Student: The target is a YbaK/aminoacyl-tRNA synthetase-associated domain-containing protein from Oomycota.

Target sequence: MTTTEEVTTRLSAAQKRLTALERTLDDLEGVKRVKQHLQREKLSSAALKTAPSDYNAWTLAQRAKLLGCAIPHLCKSIVVENVACTNSGVEDPLNSRYYCVVLQYNSKLDAEQLRRFVRDNIPEVDRPSRKKFNFQHAPGEVSEELTGFGHNGVSTFGMKTRIPVVVAGDVAALKPSFLWLGGGAESVKLRISVQDLVKALGARVADGITTLRTDLDNE

Starting minibinder: MLFSRFRRLRSRLDRVENADDDDFSNPEVVEDLFEIYEELEELEESIENEEGREERDELIEEILR

Co-folded model of the target and the binder:
């Protein structure tokens, strides 16, 4: 005999299982959007590479070995929200509610320095007070809705919503001047020159917004 | 084919979820849930096993070409 509680429990389980299956299609669509964006910008230096399914559980050294680069070239894209923003959306790139920040995996974002960078770049006559700037990581649900990418697959290319992009100064200072970042799916990575990324996306370079992670030095 | 199966299964699951809670003894609702579970199992076997993961990776590589 099936009870209401038993049916409700099975429905919840079925929803979770179907969502997991649907992730496969979302990954294919994400990679497609990234590739199409790169093609529209004619970025011949860009390369997409598949990675093993457990790549994100590897150490940075293991990831760098697979990709043939030094650890500082391993980068990620994160969506941050100015939760105190005077604007509700992303239409004003100088004072946007959301930013996509490109930074190295061996670094962490300094939210106070990002606040200074964003605020200082607004013309003085339009510049809100400092209390109108409070940057936090966007919730995963918000990031996915804005970018169209799931966890570990966020790319600066192919986003469903054109979020203003900020590149950490340490990324812009890389030698050789290239980076690896997400390619639209958990198993896909994008290699691109820093110059091409900045030019194609109209990205701004923000010096001093990151600090090295101490947990990677085995202190 | 996978896209149409996912879409159909999503639609069927949404319909069962939107049924009146008092109707969970309804044979039609219970039968739909059973069929949904059978289809989930079939899809999971075709996608989540080693062959399915390899097919997904091949599709990604084709997109990347």
């Amino acid at each position: 005999m099936t009870t209401t509680e038993e049916v409700t429990t099975r429905l919840s389980a079925a929803q979770k299982r179907l969502t997991a299956l649907e992730r496969t299609l979302d990954d294919l669509e994400g990679v497609k959007r990234v590739k199409q964006h790169l093609q529209r910008e004619k970025l011949s230096s860009a390369a997409l590479k598949t990675a093993p399914s457990d790549y994100n559980a590897w150490t940075l050294a293991q990831r760098a070995k697979l990709l043939g680069c030094a650890i500082p070239h391993l980068c990620k894209s994160i969506v941050v929200e100015n939760v105190a923003c005077t604007n509700s959306g992303v239409e004003d790139p100088l004072n946007s509610r959301y930013y996509c920040v490109v930074l190295q995996y061996n670094s962490k974002l300094d939210a106070e320095q990002l606040r200074r960078f964003v605020r200082d770049n607004i013309p003085e006559v339009d510049r809100p007070s400092r209390k109108k700037f409070n940057f936090q990581h966007a919730p995963g649900e918000v990031s996915e809705e804005l970018t169209g990418f799931g966890h570990n697959g966020v790319s600066t290319f192919g986003m469903k919503t054109r979020i203003p992009v900020v590149v950490a100064g340490d990324v812009a200072a890389l030698k050789p001047s290239f980076l690896w970042l997400g390619g639209g799916a958990e198993s896909v990575k994008l290699r691109i020159s820093v110059q091409d990324l900045v030019k194609a996306l109209g990205a701004r370079v923000a010096d001093g917004i990151t600090t090295l992670r101490t947990d990677l030095d085995n202190e | 084919m996978l896209f149409s199966r996912f879409r159909r299964l999503r639609s069927r699951l949404d319909r069962v979820e939107n049924a009146d809670d008092d109707d969970f003894s309804n044979p039609e609702v219970v039968e739909d849930l059973f069929e949904i579970y059978e289809e989930l199992e079939e899809l999971e076997e075709s996608i989540e096993n080693e062959e399915g993961r390899e097919e997904r990776d091949e599709l990604i590589e084709e997109i990347l070409r």

All structures and changes in binding here are predictions, not measurements. What does L33→I + I60→V do to the binder?

Tutor: The modelled interface deteriorates. Binder L33 lies against target V7, R10 and L11, and binder I60 against target L28; after the edits, the binder cannot be placed reliably. Altered branching or a shorter side chain may spoil the fit.

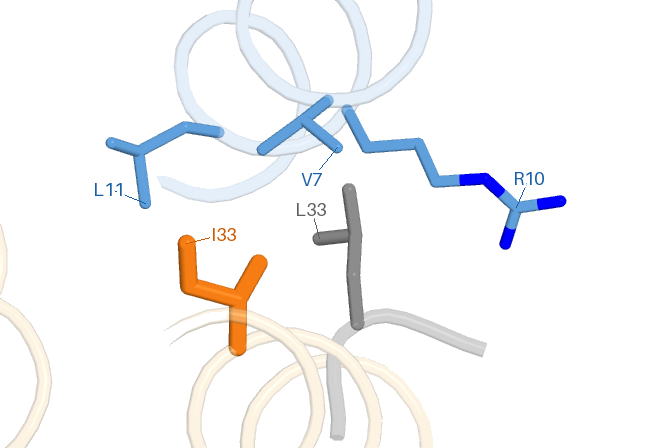
L33→I beside target V7, R10 and L11, with the old side chain gray, the new one orange and target residues blue. In every panel, a dashed line is a polar contact in that particular model; a bond that most other predictions lack is treated as absent in the text.

Student: What about Y37→P + E61→D?

Tutor: The pair is predicted to be deleterious. Binder Y37, in helix 2, meets target A14 and hydrogen-bonds to the backbone of target R10, while binder E61 hydrogen-bonds to target T50. The new design has no dependable placement. Proline removes the ring and may distort the helix, though either edit could be responsible.

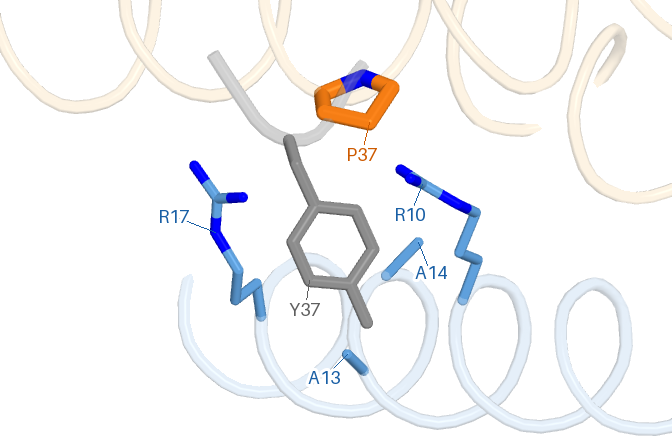
Y37→P beside target R10, A13, A14 and R17.

Student: And E48→D alone?

Tutor: The modelled interface deteriorates, so the starting design remains the baseline. Binder E48 has no lasting target contact, and the edited binder's position is uncertain, so contacts offer no explanation. Aspartate's lower helix propensity might weaken helix 2.

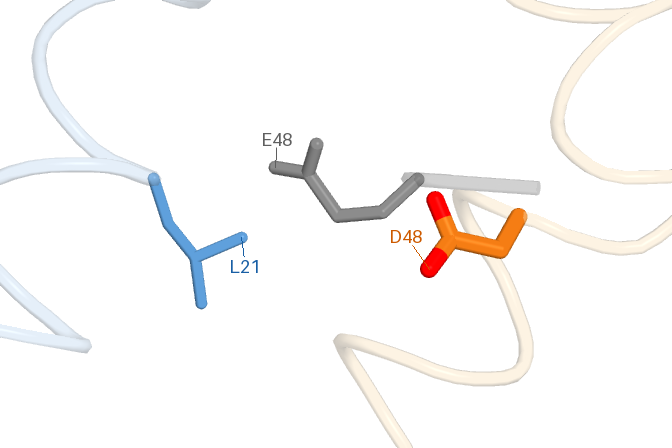
E48→D near target L21.

Student: How does I63→V fare?

Tutor: It is predicted to be beneficial and becomes the baseline. I63, in the binder's tail, touches target L28, V31, K32 and K35, whereas valine holds no steady contact. The binder shifts and loses other tail contacts, while its helix 1 residues L2, F3 and F6 gain target L25, E29 and L18, respectively. The benefit may come from this reseating.

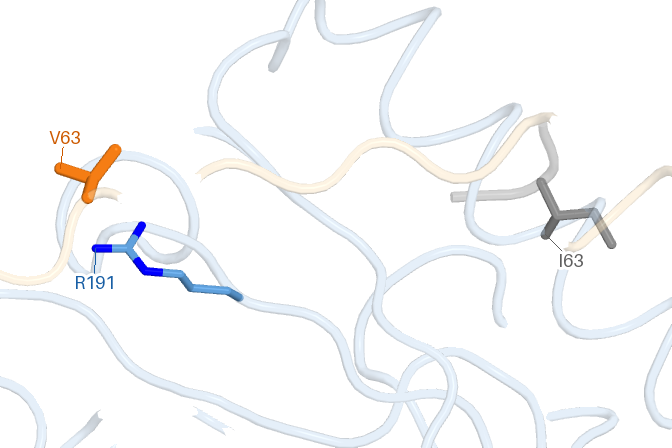
I63→V near target R191, with the old binder superimposed on the new pose.

Student: What happens with F3→R + E61→G?

Tutor: The modelled interface improves, and both edits carry forward. Binder F3 rests against target L25 and E29. Arginine keeps the leucine contact and forms salt bridges with target D26 and E29, plausibly suiting a hydrophobic spot edged with acids. Binder E61 has no stable contact in the baseline, and glycine only grazes target S44 and A46, but its share cannot be separated out.

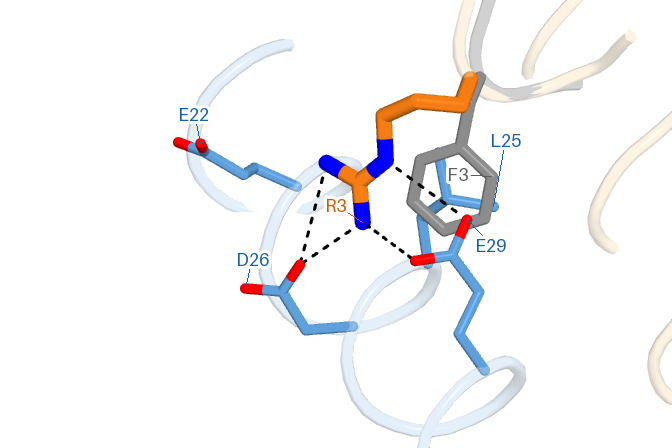
F3→R beside target E22, L25, D26 and E29.

Student: And N26→L + E51→F?

Tutor: Together they are predicted to be beneficial, giving a new baseline. Binder N26 has no steady partner, whereas leucine reaches target T3 and V7. Farther along helix 2, binder E51 meets target T24 and L28, while phenylalanine covers L25, L28 and E29. Hydrophobic burial at either end may help, although the whole binder also moves.

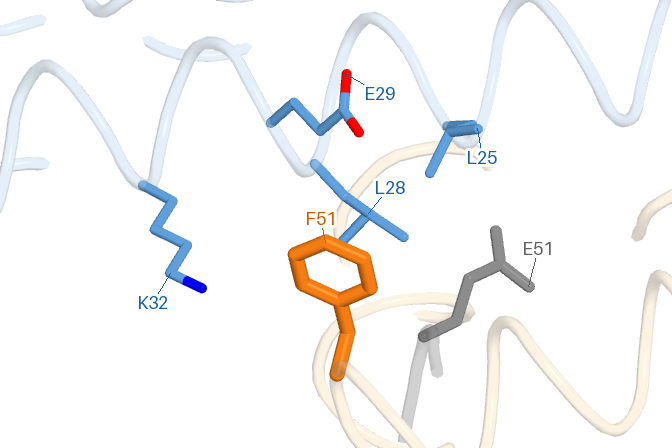
E51→F beside target L25, L28, E29 and K32, with the old binder superimposed on the new pose.

Student: What comes of D20→H + F51→L + E62→W + R65→L?

Tutor: The modelled interface improves, and all four enter the baseline. Unlike the unengaged aspartate, binder H20 nestles against target T4, V7 and L11, hydrogen-bonding to T8 and the T4 backbone. Binder L51 retains only target L28, binder W62 gains target S44, and binder position 65 stays free. The pose shifts too, adding a salt bridge from binder R3 to target E22. Histidine's mix of ring packing and hydrogen bonding looks useful, but no edit is isolated.

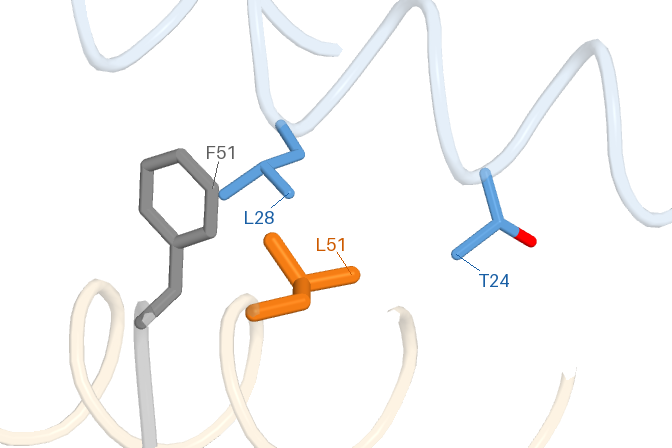
F51→L beside target T24 and L28, with the old binder superimposed on the new pose.

Student: What does R3→H + L9→R do?

Tutor: The modelled interface deteriorates sharply. Binder H3 still meets target L25 and hydrogen-bonds to E29, but the salt bridges with target E22, D26 and E29 vanish. Binder L9 sits against target L18, which arginine merely brushes. Lost charge pairing and poorer hydrophobic packing could both contribute.

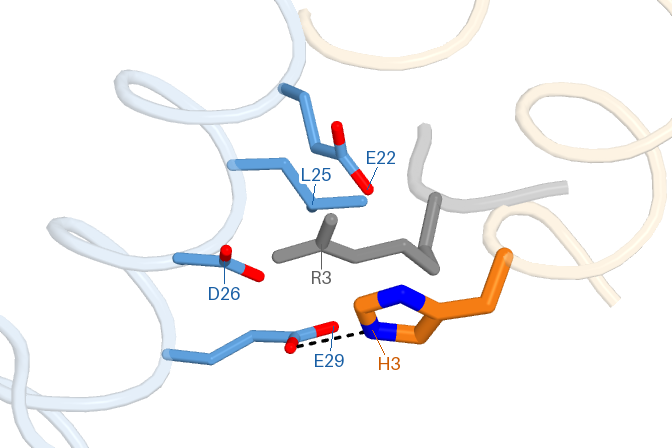
R3→H beside target E22, L25, D26 and E29.

Student: How about L2→F + R3→S + L13→P + L64→F?

Tutor: That combination is predicted to be strongly deleterious, and no reliable binding arrangement emerges. Binder L2 and L64 have little or no target contact beforehand. Serine cannot replace binder R3's salt bridges, and proline may break helix 1 where binder L13 meets target A14 and Q15. Both are suspects, with neither singled out.

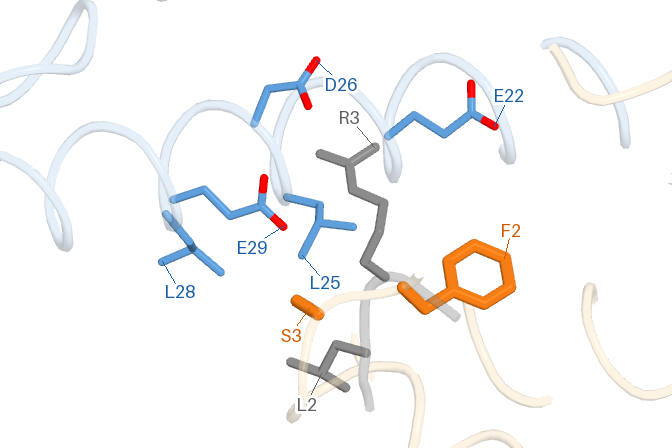
R3→S and L2→F beside target E22, L25, D26, L28 and E29.

Student: And L13→Y?

Tutor: It is predicted to be neutral, so the baseline keeps leucine. Tyrosine retains target A14 and Q15, adds L11 and L18, and hydrogen-bonds to the L11 backbone. However, binder R10, D14 and E17 lose contacts with target L18, Q15 and L11, respectively. The larger ring seems to gain about what its neighbors give up.

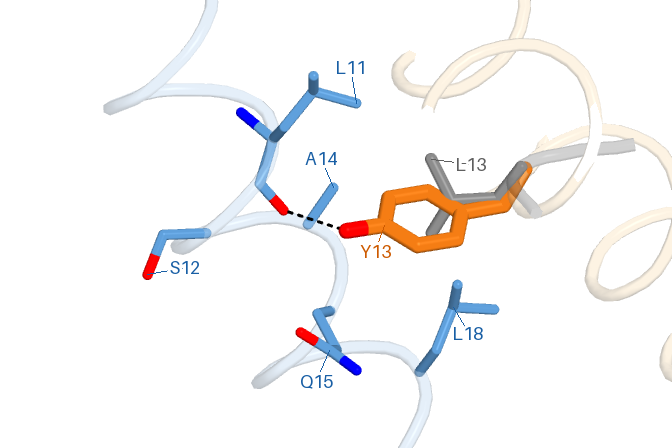
L13→Y beside target L11, S12, A14, Q15 and L18.

Student: What is the effect of L2→I?

Tutor: The modelled interface deteriorates. Binder L2 only skims target L25 and L28, and isoleucine settles more firmly on L25. Yet binder F6 loses that same leucine, and binder I47 loses target T24. The local gain may come at the cost of more useful packing.

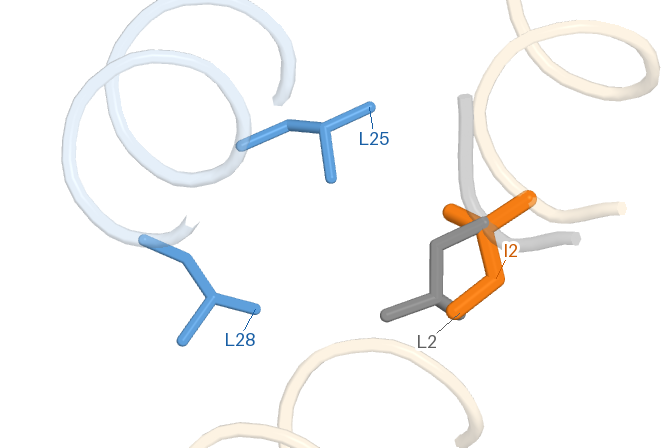
L2→I beside target L25 and L28.

Student: And R56→M?

Tutor: This edit is predicted to be deleterious. Neither side chain at this helix 2 position steadily touches the target. Contacts rearrange elsewhere, with binder F6 losing target L21 and binder L2 gaining target L25, but they give no clear cause.

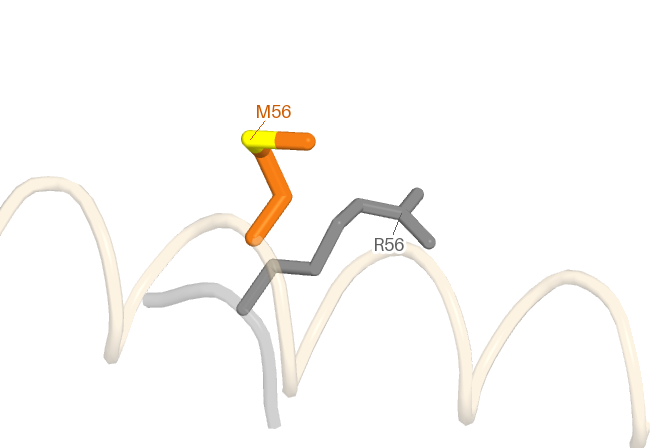
R56→M, with no target residue close enough to show.

Student: What about P27→D?

Tutor: The modelled interface is essentially unchanged, and the baseline stays. Neither proline nor aspartate engages the target from this spot early in helix 2, which may explain the tolerance.

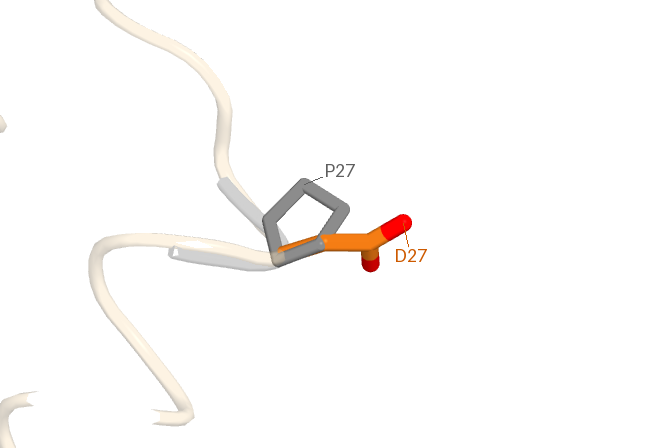
P27→D, with no target residue close enough to show.

Student: How does E50→I + L65→F turn out?

Tutor: The predicted effect is deleterious. Binder E50 lies against target L28 and forms a salt bridge with K32; isoleucine keeps only L28. Binder F65 gains target A46, but binder E54 loses target L28 and K32, and binder R3 loses its bridge to target E22. The new tail contact probably cannot offset these losses.

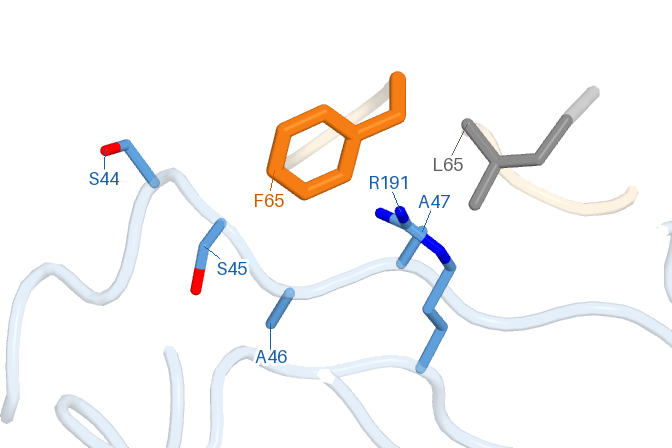
L65→F beside target S44, S45, A46, A47 and R191, with the old binder superimposed on the new pose.

Student: And R3→L?

Tutor: The modelled interface deteriorates greatly. Leucine scarcely reaches target L25 and cannot form arginine's salt bridges with target E22, D26 and E29. As a lone edit, it supports the inference that this patch favors a long, positively charged side chain.

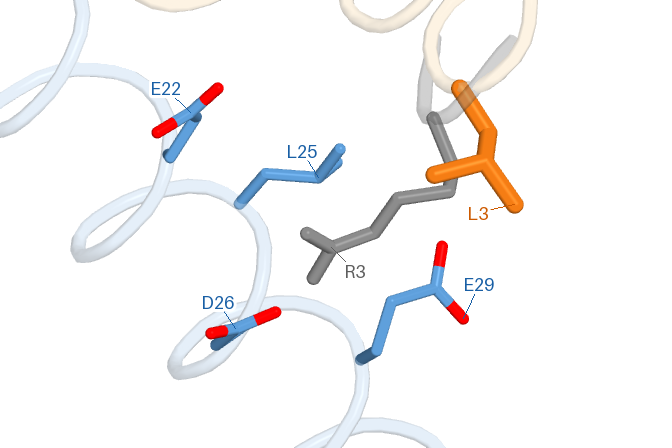
R3→L beside target E22, L25, D26 and E29.

Student: Which design is best overall?

Tutor: The baseline carrying F3→R + D20→H + N26→L + E51→L + E61→G + E62→W + I63→V + R65→L. Its interface is confidently modelled and predicted to be far better than the starting one.

Final sequence: MLRSRFRRLRSRLDRVENAHDDDFSLPEVVEDLFEIYEELEELEESIENELGREERDELIGWVLL

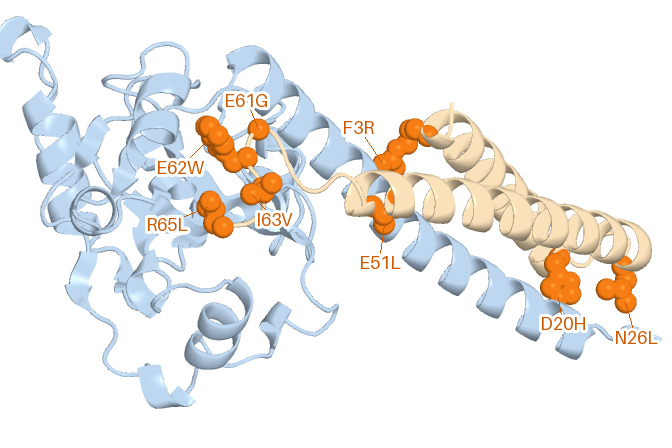
The final complex, with the target pale blue, the binder pale orange and side chains that differ from the start as orange spheres.

Student: What does this target want from a binder?

Tutor: The predictions favor two helices covering the target's hydrophobic stripe of V7, L11, A14, L18, L21, L25 and L28. Binder F6, L9, L13, L26, L33, Y37, L40, L43, I47 and L51 supply the matching nonpolar surface.

Around it, they favor complementary charges, most clearly binder R3 facing target E22, D26 and E29. The model also pairs binder R10 with target E22, and binder E44, E50 and E54 with target R17, K32 and K35, respectively. Binder H20 hydrogen-bonds to target T4 and T8, and binder D14 and E17 to target Q15, though none of these further pairings is tested alone.

The predictions argue against losing arginine at binder position 3 and, less directly, against proline at positions 13 and 37 or losing the acid at 50. Even mild edits such as L2→I and E48→D are disfavored, and an added contact needs weighing against whatever its neighbors lose.